Interviewer: The target is an HTH domain-containing protein from Bacillota, possibly just one domain of it.

Target sequence: MLVKSDSEKEKKIVEDIITNDEQLKQQHELFVAEMAFKQEMINARKTLSLTQKDVSRLSGLSQQAVSRIENGASGTISTVIKYLNSLGYTLSIKKNC

Starting minibinder: PSELERLLMKRAIFATILRELREAARKGDREKLGELLEEIEPFRGSPIGELIYALTYRAYKGRVIKSLDRVIDILLQKLAEMNAEDEAAAQ

In silico complex, binder last:
Amino acid sequence: MLVKSDSEKEKKIVEDIITNDEQLKQQHELFVAEMAFKQEMINARKTLSLTQKDVSRLSGLSQQAVSRIENGASGTISTVIKYLNSLGYTLSIKKNC
Amino acid sequence: PSELERLLMKRAIFATILRELREAARKGDREKLGELLEEIEPFRGSPIGELIYALTYRAYKGRVIKSLDRVIDILLQKLAEMNAEDEAAAQ
Repeated sequence: MLVKSDSEKEKKIVEDIITNDEQLKQQHELFVAEMAFKQEMINARKTLSLTQKDVSRLSGLSQQAVSRIENGASGTISTVIKYLNSLGYTLSIKKNC
Repeated sequence: PSELERLLMKRAIFATILRELREAARKGDREKLGELLEEIEPFRGSPIGELIYALTYRAYKGRVIKSLDRVIDILLQKLAEMNAEDEAAAQ
């Protein structure tokens, strides 16, 4: 925390910055969503006590590809599906209502 | 150190990160940008920390961020204002 005991003040500072820049706002919202999804994948892997090397063996992806999925935004949908299938997950579409 | 002193020190570290980010992004210094991602990690979990992490990450991936200098300048000004306010309140 960079503001004395008040995360709402930090929220307002960020909101003021991004509200005045539509491109920055859209990029930031996309980034937050992507990082949240990647963190869920990492958490799922760690809950199963698997290393990135273990996922590489189970998925058929190179260890570099596994690392890139977890640490970067880039990756094909088939690569993400292979990663998730190796952990026993499937990828599906769910309507927000 | 006191609660205020810890806060001022944390803000000083963050301000240094912001200035280094500005320079590294201007130069396209990918190695330095990668180091900055690690230096920003302790600040994650807060709205400002997440914003700067996102911008640093995009710069690290080679994306041009037109507003980066403006965002950094705004934050450096806000940090200076908060320091002055908190120091005055401690009198």

Designer: All structures here, and all verdicts on binding, are computed rather than measured.

Interviewer: Does Ile48→Asn/Val71→Leu in the binder leave binding unchanged?

Designer: No, predicted binding falls sharply. Ile48, in helix 3, rests against the target's Leu2, Glu10 and Ile13, and Val71, in helix 4, against its Ile17. Afterward, no reliable complex emerges. Polar asparagine may suit that greasy patch poorly, or leucine may crowd its neighbors. The starting design remains the incumbent.

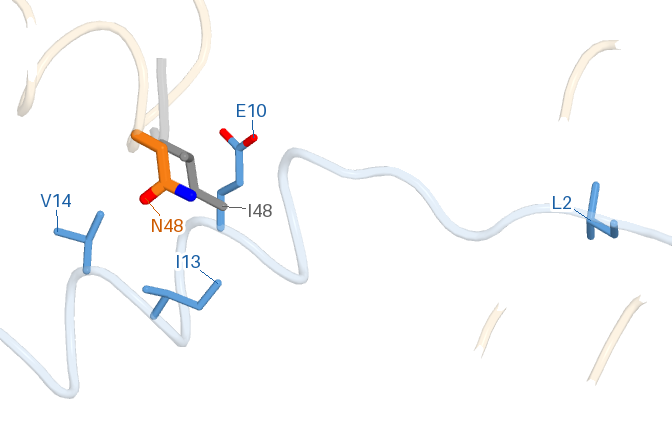
Ile48→Asn beside target Leu2, Glu10, Ile13 and Val14, with the old side chain gray, the new one orange and target residues blue. These views use one predicted model apiece and draw its polar contacts as dashes; some don't hold up in repeat predictions, and the text doesn't count them.

Interviewer: Can Glu50→Asn/Leu51→Phe out-bind the incumbent?

Designer: Yes, it is predicted to, and it takes over. In helix 3, Leu51 meets the target's Val14, Ile17 and His28, whereas Phe51 meets Val14, Ile17, Ile18 and Leu24. Position 50 only grazes the target either way. The ring plausibly fills this hydrophobic surface better, but the binder also shifts, with its Lys10 gaining salt bridges to target Asp6 and Glu10, so the credit is uncertain.

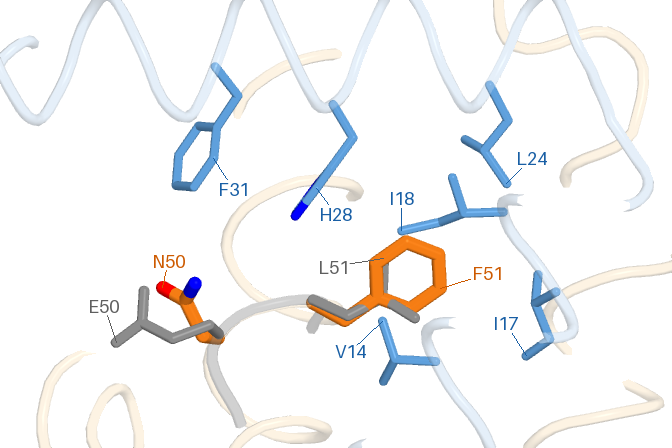
Leu51→Phe and Glu50→Asn with target Val14, Ile17, Ile18, Leu24, His28 and Phe31.

Interviewer: What would you expect Arg44→Tyr/Ala54→Lys to do to binding?

Designer: Probably weaken it greatly, so neither change stays. The binder's loop residue Arg44 lies against target Met35, and Ala54, in helix 3, against Phe31. The variant finds no convincing placement. A long, charged lysine may fit badly beside that ring, though the tyrosine could also be responsible.

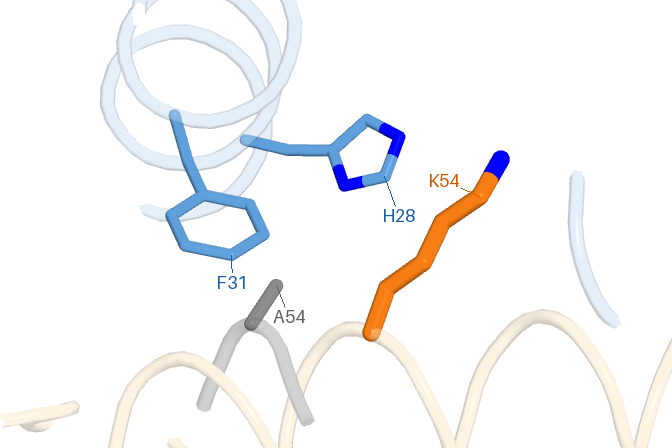
Ala54→Lys near target His28 and Phe31.

Interviewer: Phe51→Gln: good idea or bad for binding?

Designer: Bad, with a steep predicted drop, so Phe51 stays. Its packing against the target's Val14, Ile17, Ile18 and Leu24 gives way to no dependable pose. This lone change suggests that the patch needs a nonpolar partner, which leucine and phenylalanine provide and an amide does not.

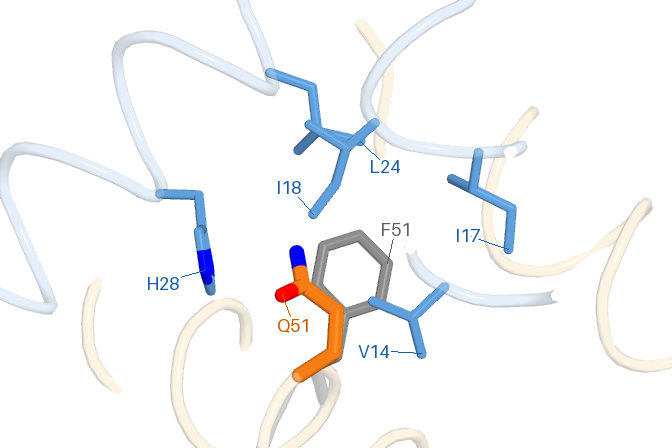
Phe51→Gln amid target Val14, Ile17, Ile18, Leu24 and His28.

Interviewer: True or false: Leu75→Phe/Met82→Val binds about as well as the incumbent.

Designer: False; it is predicted to bind worse and is dropped. In helix 4, Phe75 keeps leucine's contact with target Ile17 and adds Ile13, but the shorter Val82 only brushes Ile13, where methionine packs. Binder Glu85 also loses its salt bridge to target Lys9. The extra bulk may displace the helix, or valine may lack reach.

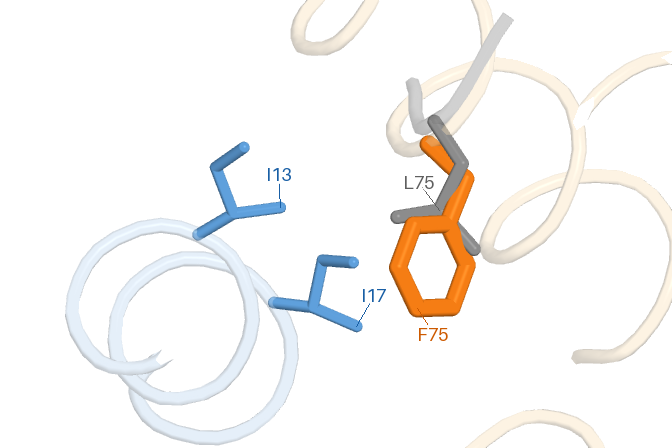
Leu75→Phe beside target Ile13 and Ile17.

Interviewer: Does Ala54→Phe leave binding unchanged?

Designer: No, predicted binding rises, making this the incumbent. Alanine reaches only the target's Phe31, while phenylalanine also lies against Leu24, Gln27 and His28. The ring apparently fills space that a methyl group leaves empty, burying more surface.

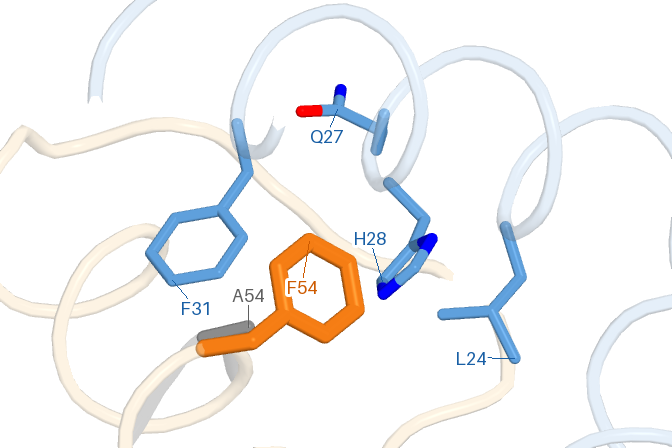
Ala54→Phe with target Leu24, Gln27, His28 and Phe31.

Interviewer: Can Glu3→Gln/Phe54→Tyr beat that?

Designer: No, it falls far short in the prediction and is discarded. Glu3, in helix 1, hydrogen-bonds to the backbone of target Leu2 and Val3, while Gln3 makes no lasting contact. The binder shifts, and Tyr54 keeps only target Phe31. The hydroxyl may be awkward to bury, but the loss at position 3 could contribute.

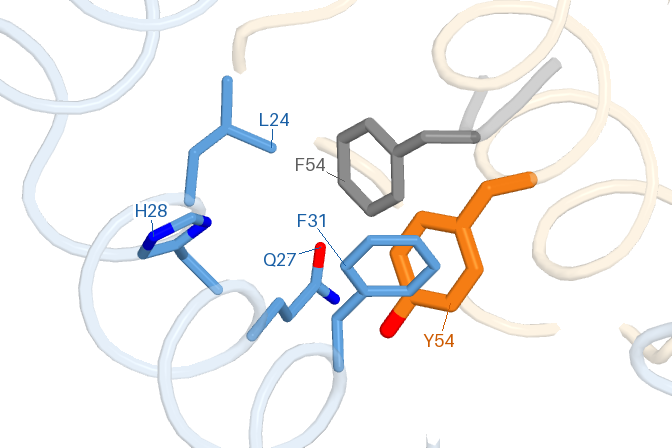
Phe54→Tyr with target Leu24, Gln27, His28 and Phe31.

Interviewer: What should Arg63→Ala do to binding, if anything?

Designer: Probably nothing, and the incumbent stands. Either side chain at this loop position merely skims target Gln27, so there seems little to lose.

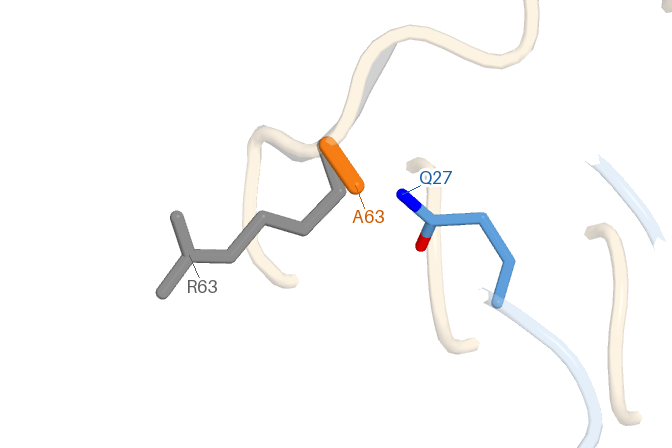
Arg63→Ala near target Gln27.

Interviewer: Is Thr56→Ile/Arg58→Ala a good idea for binding?

Designer: Yes, predicted affinity rises, and both helix 3 changes carry forward. Position 56 has no persistent target contact before or after. Ala58 gives up arginine's hydrogen bond to target Gln27 and salt bridge to Glu34, and binder Arg63 pairs with Glu34 instead. That handover may help, or isoleucine may steady the fold; the contacts don't settle it.

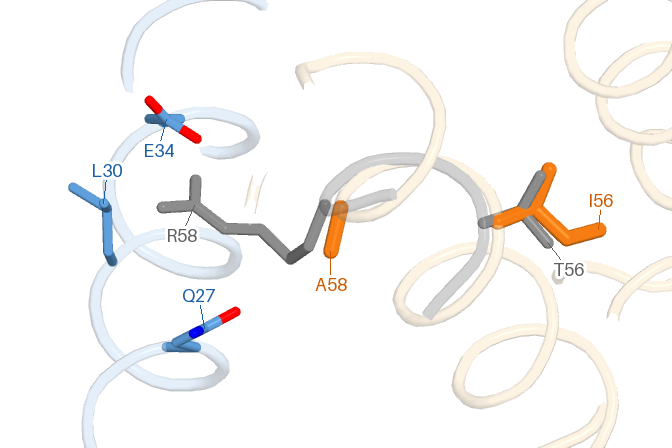
Arg58→Ala and Thr56→Ile with target Gln27, Leu30 and Glu34.

Interviewer: Claim: Phe54→Asp/Ser67→His and the incumbent bind about equally.

Designer: False; expected binding is far worse, and the pair is rejected. No credible complex forms. Aspartate puts a charge where the ring covers target Leu24 and Phe31, which is probably costly. Histidine also replaces a loop serine that hydrogen-bonds to target Asp21, so both are suspects.

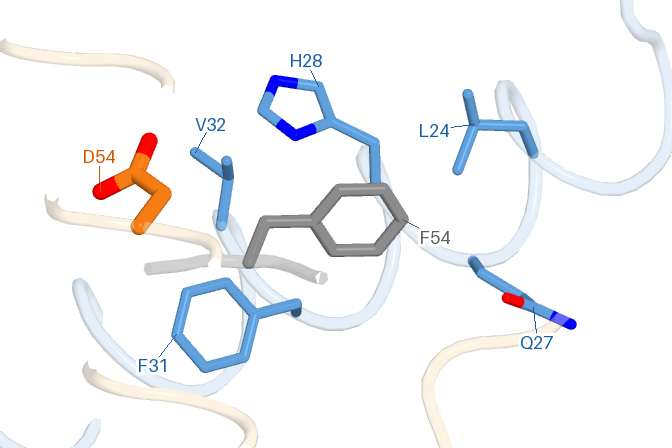
Phe54→Asp near target Leu24, Gln27, His28, Phe31 and Val32.

Interviewer: Does Phe54→Tyr/Leu55→Phe leave binding as it is?

Designer: No, predicted binding goes down, so the incumbent holds. Tyr54 keeps phenylalanine's partners this time, and neighboring Phe55 presses on target Leu24, which leucine hardly reaches. However, binder Ile65 loses Leu24, and Val64 loses a backbone hydrogen bond to target Gln23. Crowding may push that loop away. Both Tyr54 designs suffer, although neither isolates it.

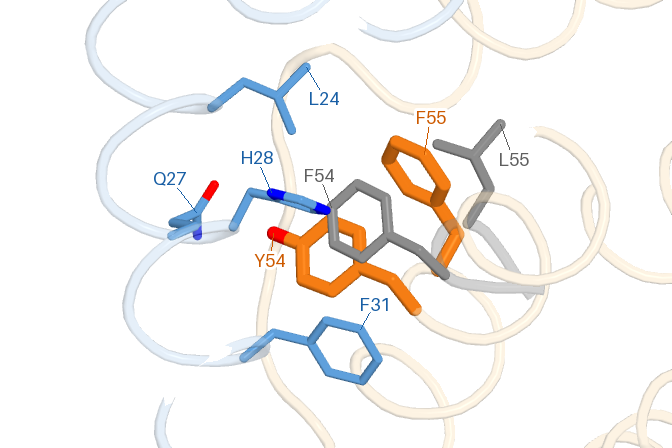
Phe54→Tyr and Leu55→Phe with target Leu24, Gln27, His28 and Phe31.

Interviewer: Can Leu7→Arg/Lys66→Glu outdo the incumbent?

Designer: No, it is a predicted tie and isn't kept. Arg7, in helix 1, touches target Asp6 as leucine does, without forming a salt bridge. Loop residue 66 hydrogen-bonds to target Gln23 through its backbone, which likely explains why it tolerates charge reversal.

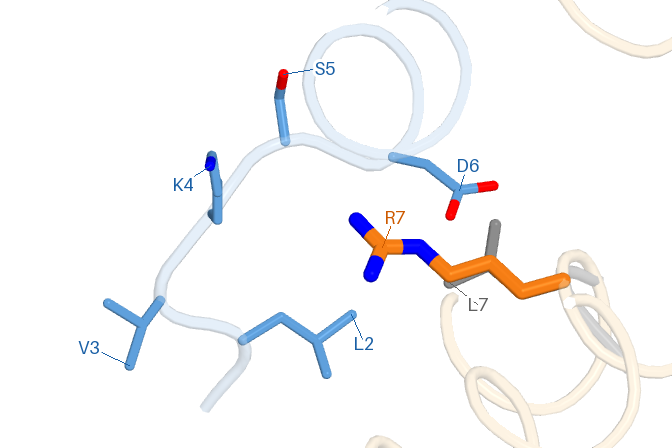
Leu7→Arg near target Leu2, Val3, Lys4, Ser5 and Asp6.

Interviewer: What do you expect from Ile48→Tyr/Lys61→Leu?

Designer: Probably no change in binding, so the incumbent stays. Tyr48 preserves the backbone hydrogen bond to target Glu10 and extends to Ile13 and Val14. Leu61, in helix 3, loses lysine's hydrogen bond to the backbone of target Gly72. Gain and loss may cancel, or both may be minor.

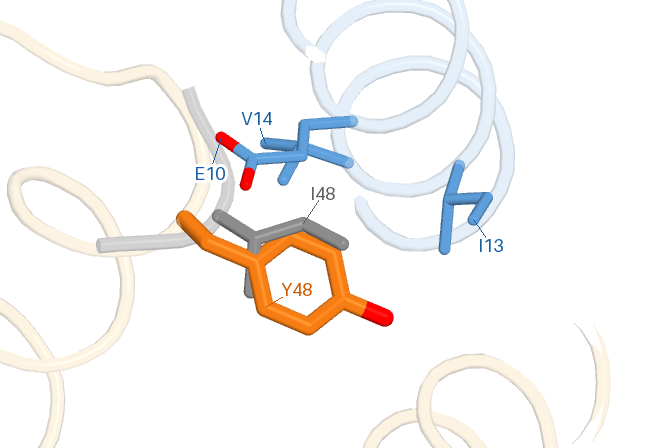
Ile48→Tyr beside target Glu10, Ile13 and Val14.

Interviewer: Leu75→Met: good or bad for binding?

Designer: Neither; computed binding holds steady, and leucine is retained. Methionine makes lighter contact with target Ile17, perhaps affordably because binder Phe51, Val71 and Ile74 also cover it.

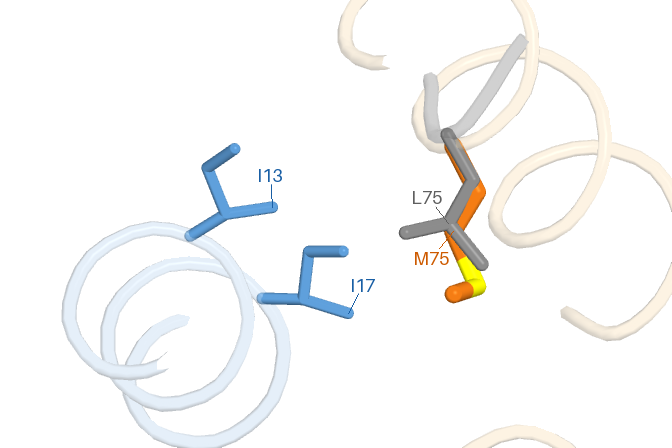
Leu75→Met beside target Ile13 and Ile17.

Interviewer: True or false: Tyr57→Val matches the incumbent.

Designer: False; predicted binding is weaker, so tyrosine stays. From helix 3, it packs against target Phe31 and Met35 and hydrogen-bonds to Glu34 and the Gly72 backbone. Valine keeps only Phe31. A new salt bridge from binder Lys61 to target Glu34 apparently cannot replace the ring and hydroxyl.

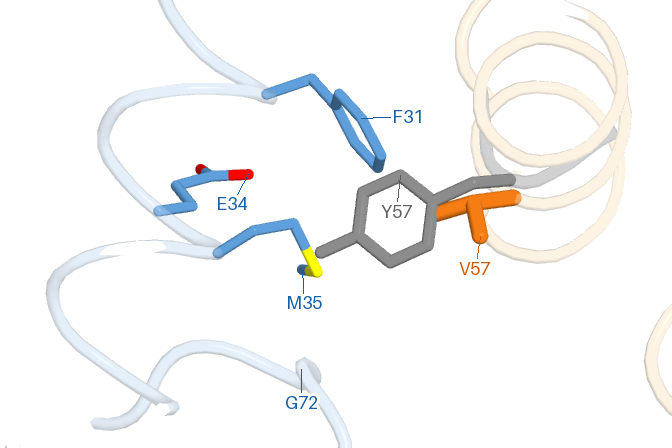
Tyr57→Val with target Phe31, Glu34, Met35 and Gly72.

Interviewer: Does Leu7→Trp/Lys78→Ile leave binding unchanged?

Designer: Yes, essentially unchanged in the prediction, and neither is adopted. Trp7 still meets target Asp6, and Ile78, in helix 4, meets target Ile13 just as lysine does. Greasier side chains seem to buy little here.

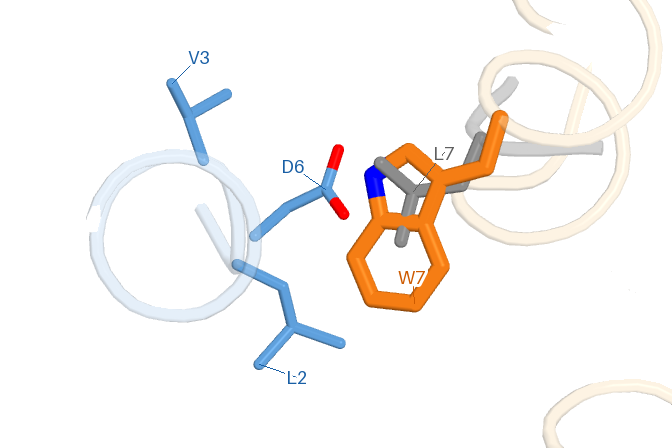
Leu7→Trp near target Leu2, Val3 and Asp6.

Interviewer: Which design is best overall?

Designer: The one carrying Glu50→Asn/Leu51→Phe/Ala54→Phe/Thr56→Ile/Arg58→Ala. It is predicted to bind far better than the start, with a confidently modelled interface.

Its sequence: PSELERLLMKRAIFATILRELREAARKGDREKLGELLEEIEPFRGSPIGNFIYFLIYAAYKGRVIKSLDRVIDILLQKLAEMNAEDEAAAQ

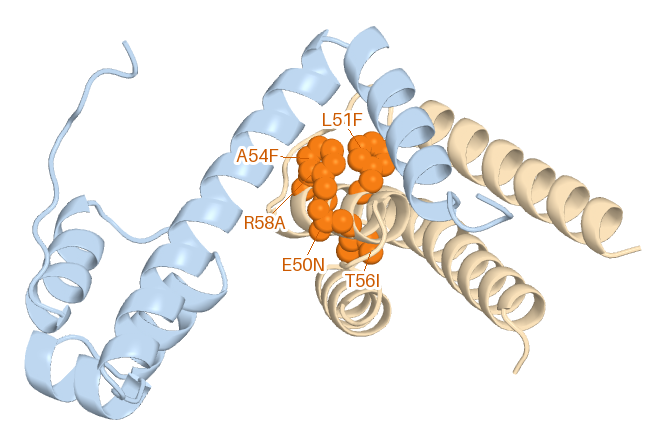
The final complex, target pale blue and binder pale orange, with side chains that differ from the start as orange spheres.

Interviewer: So what does this target want from a binder?

Designer: The predictions favor an aromatic face on helix 3. Position 51 suits phenylalanine against the target's Val14, Ile17 and Ile18, and position 54 suits another against Leu24, Gln27, His28 and Phe31. Position 57 suits tyrosine, which both packs and hydrogen-bonds around target Phe31, Glu34 and Met35.

Helix 4 adds nonpolar support over target Ile13 and Ile17. Around this core, the modelled binder pairs Lys10 with target Asp6 and Glu10, Arg63 with Glu34, Arg70 with Asp21, and Glu85 with Lys9, though the value of each salt bridge is unproven. Binder positions 7, 66 and 78 appear tolerant.

The predictions argue most clearly against a polar residue at 51 or a small one at 57. They also discourage charge or a hydroxyl at 54, although that evidence comes only from paired changes.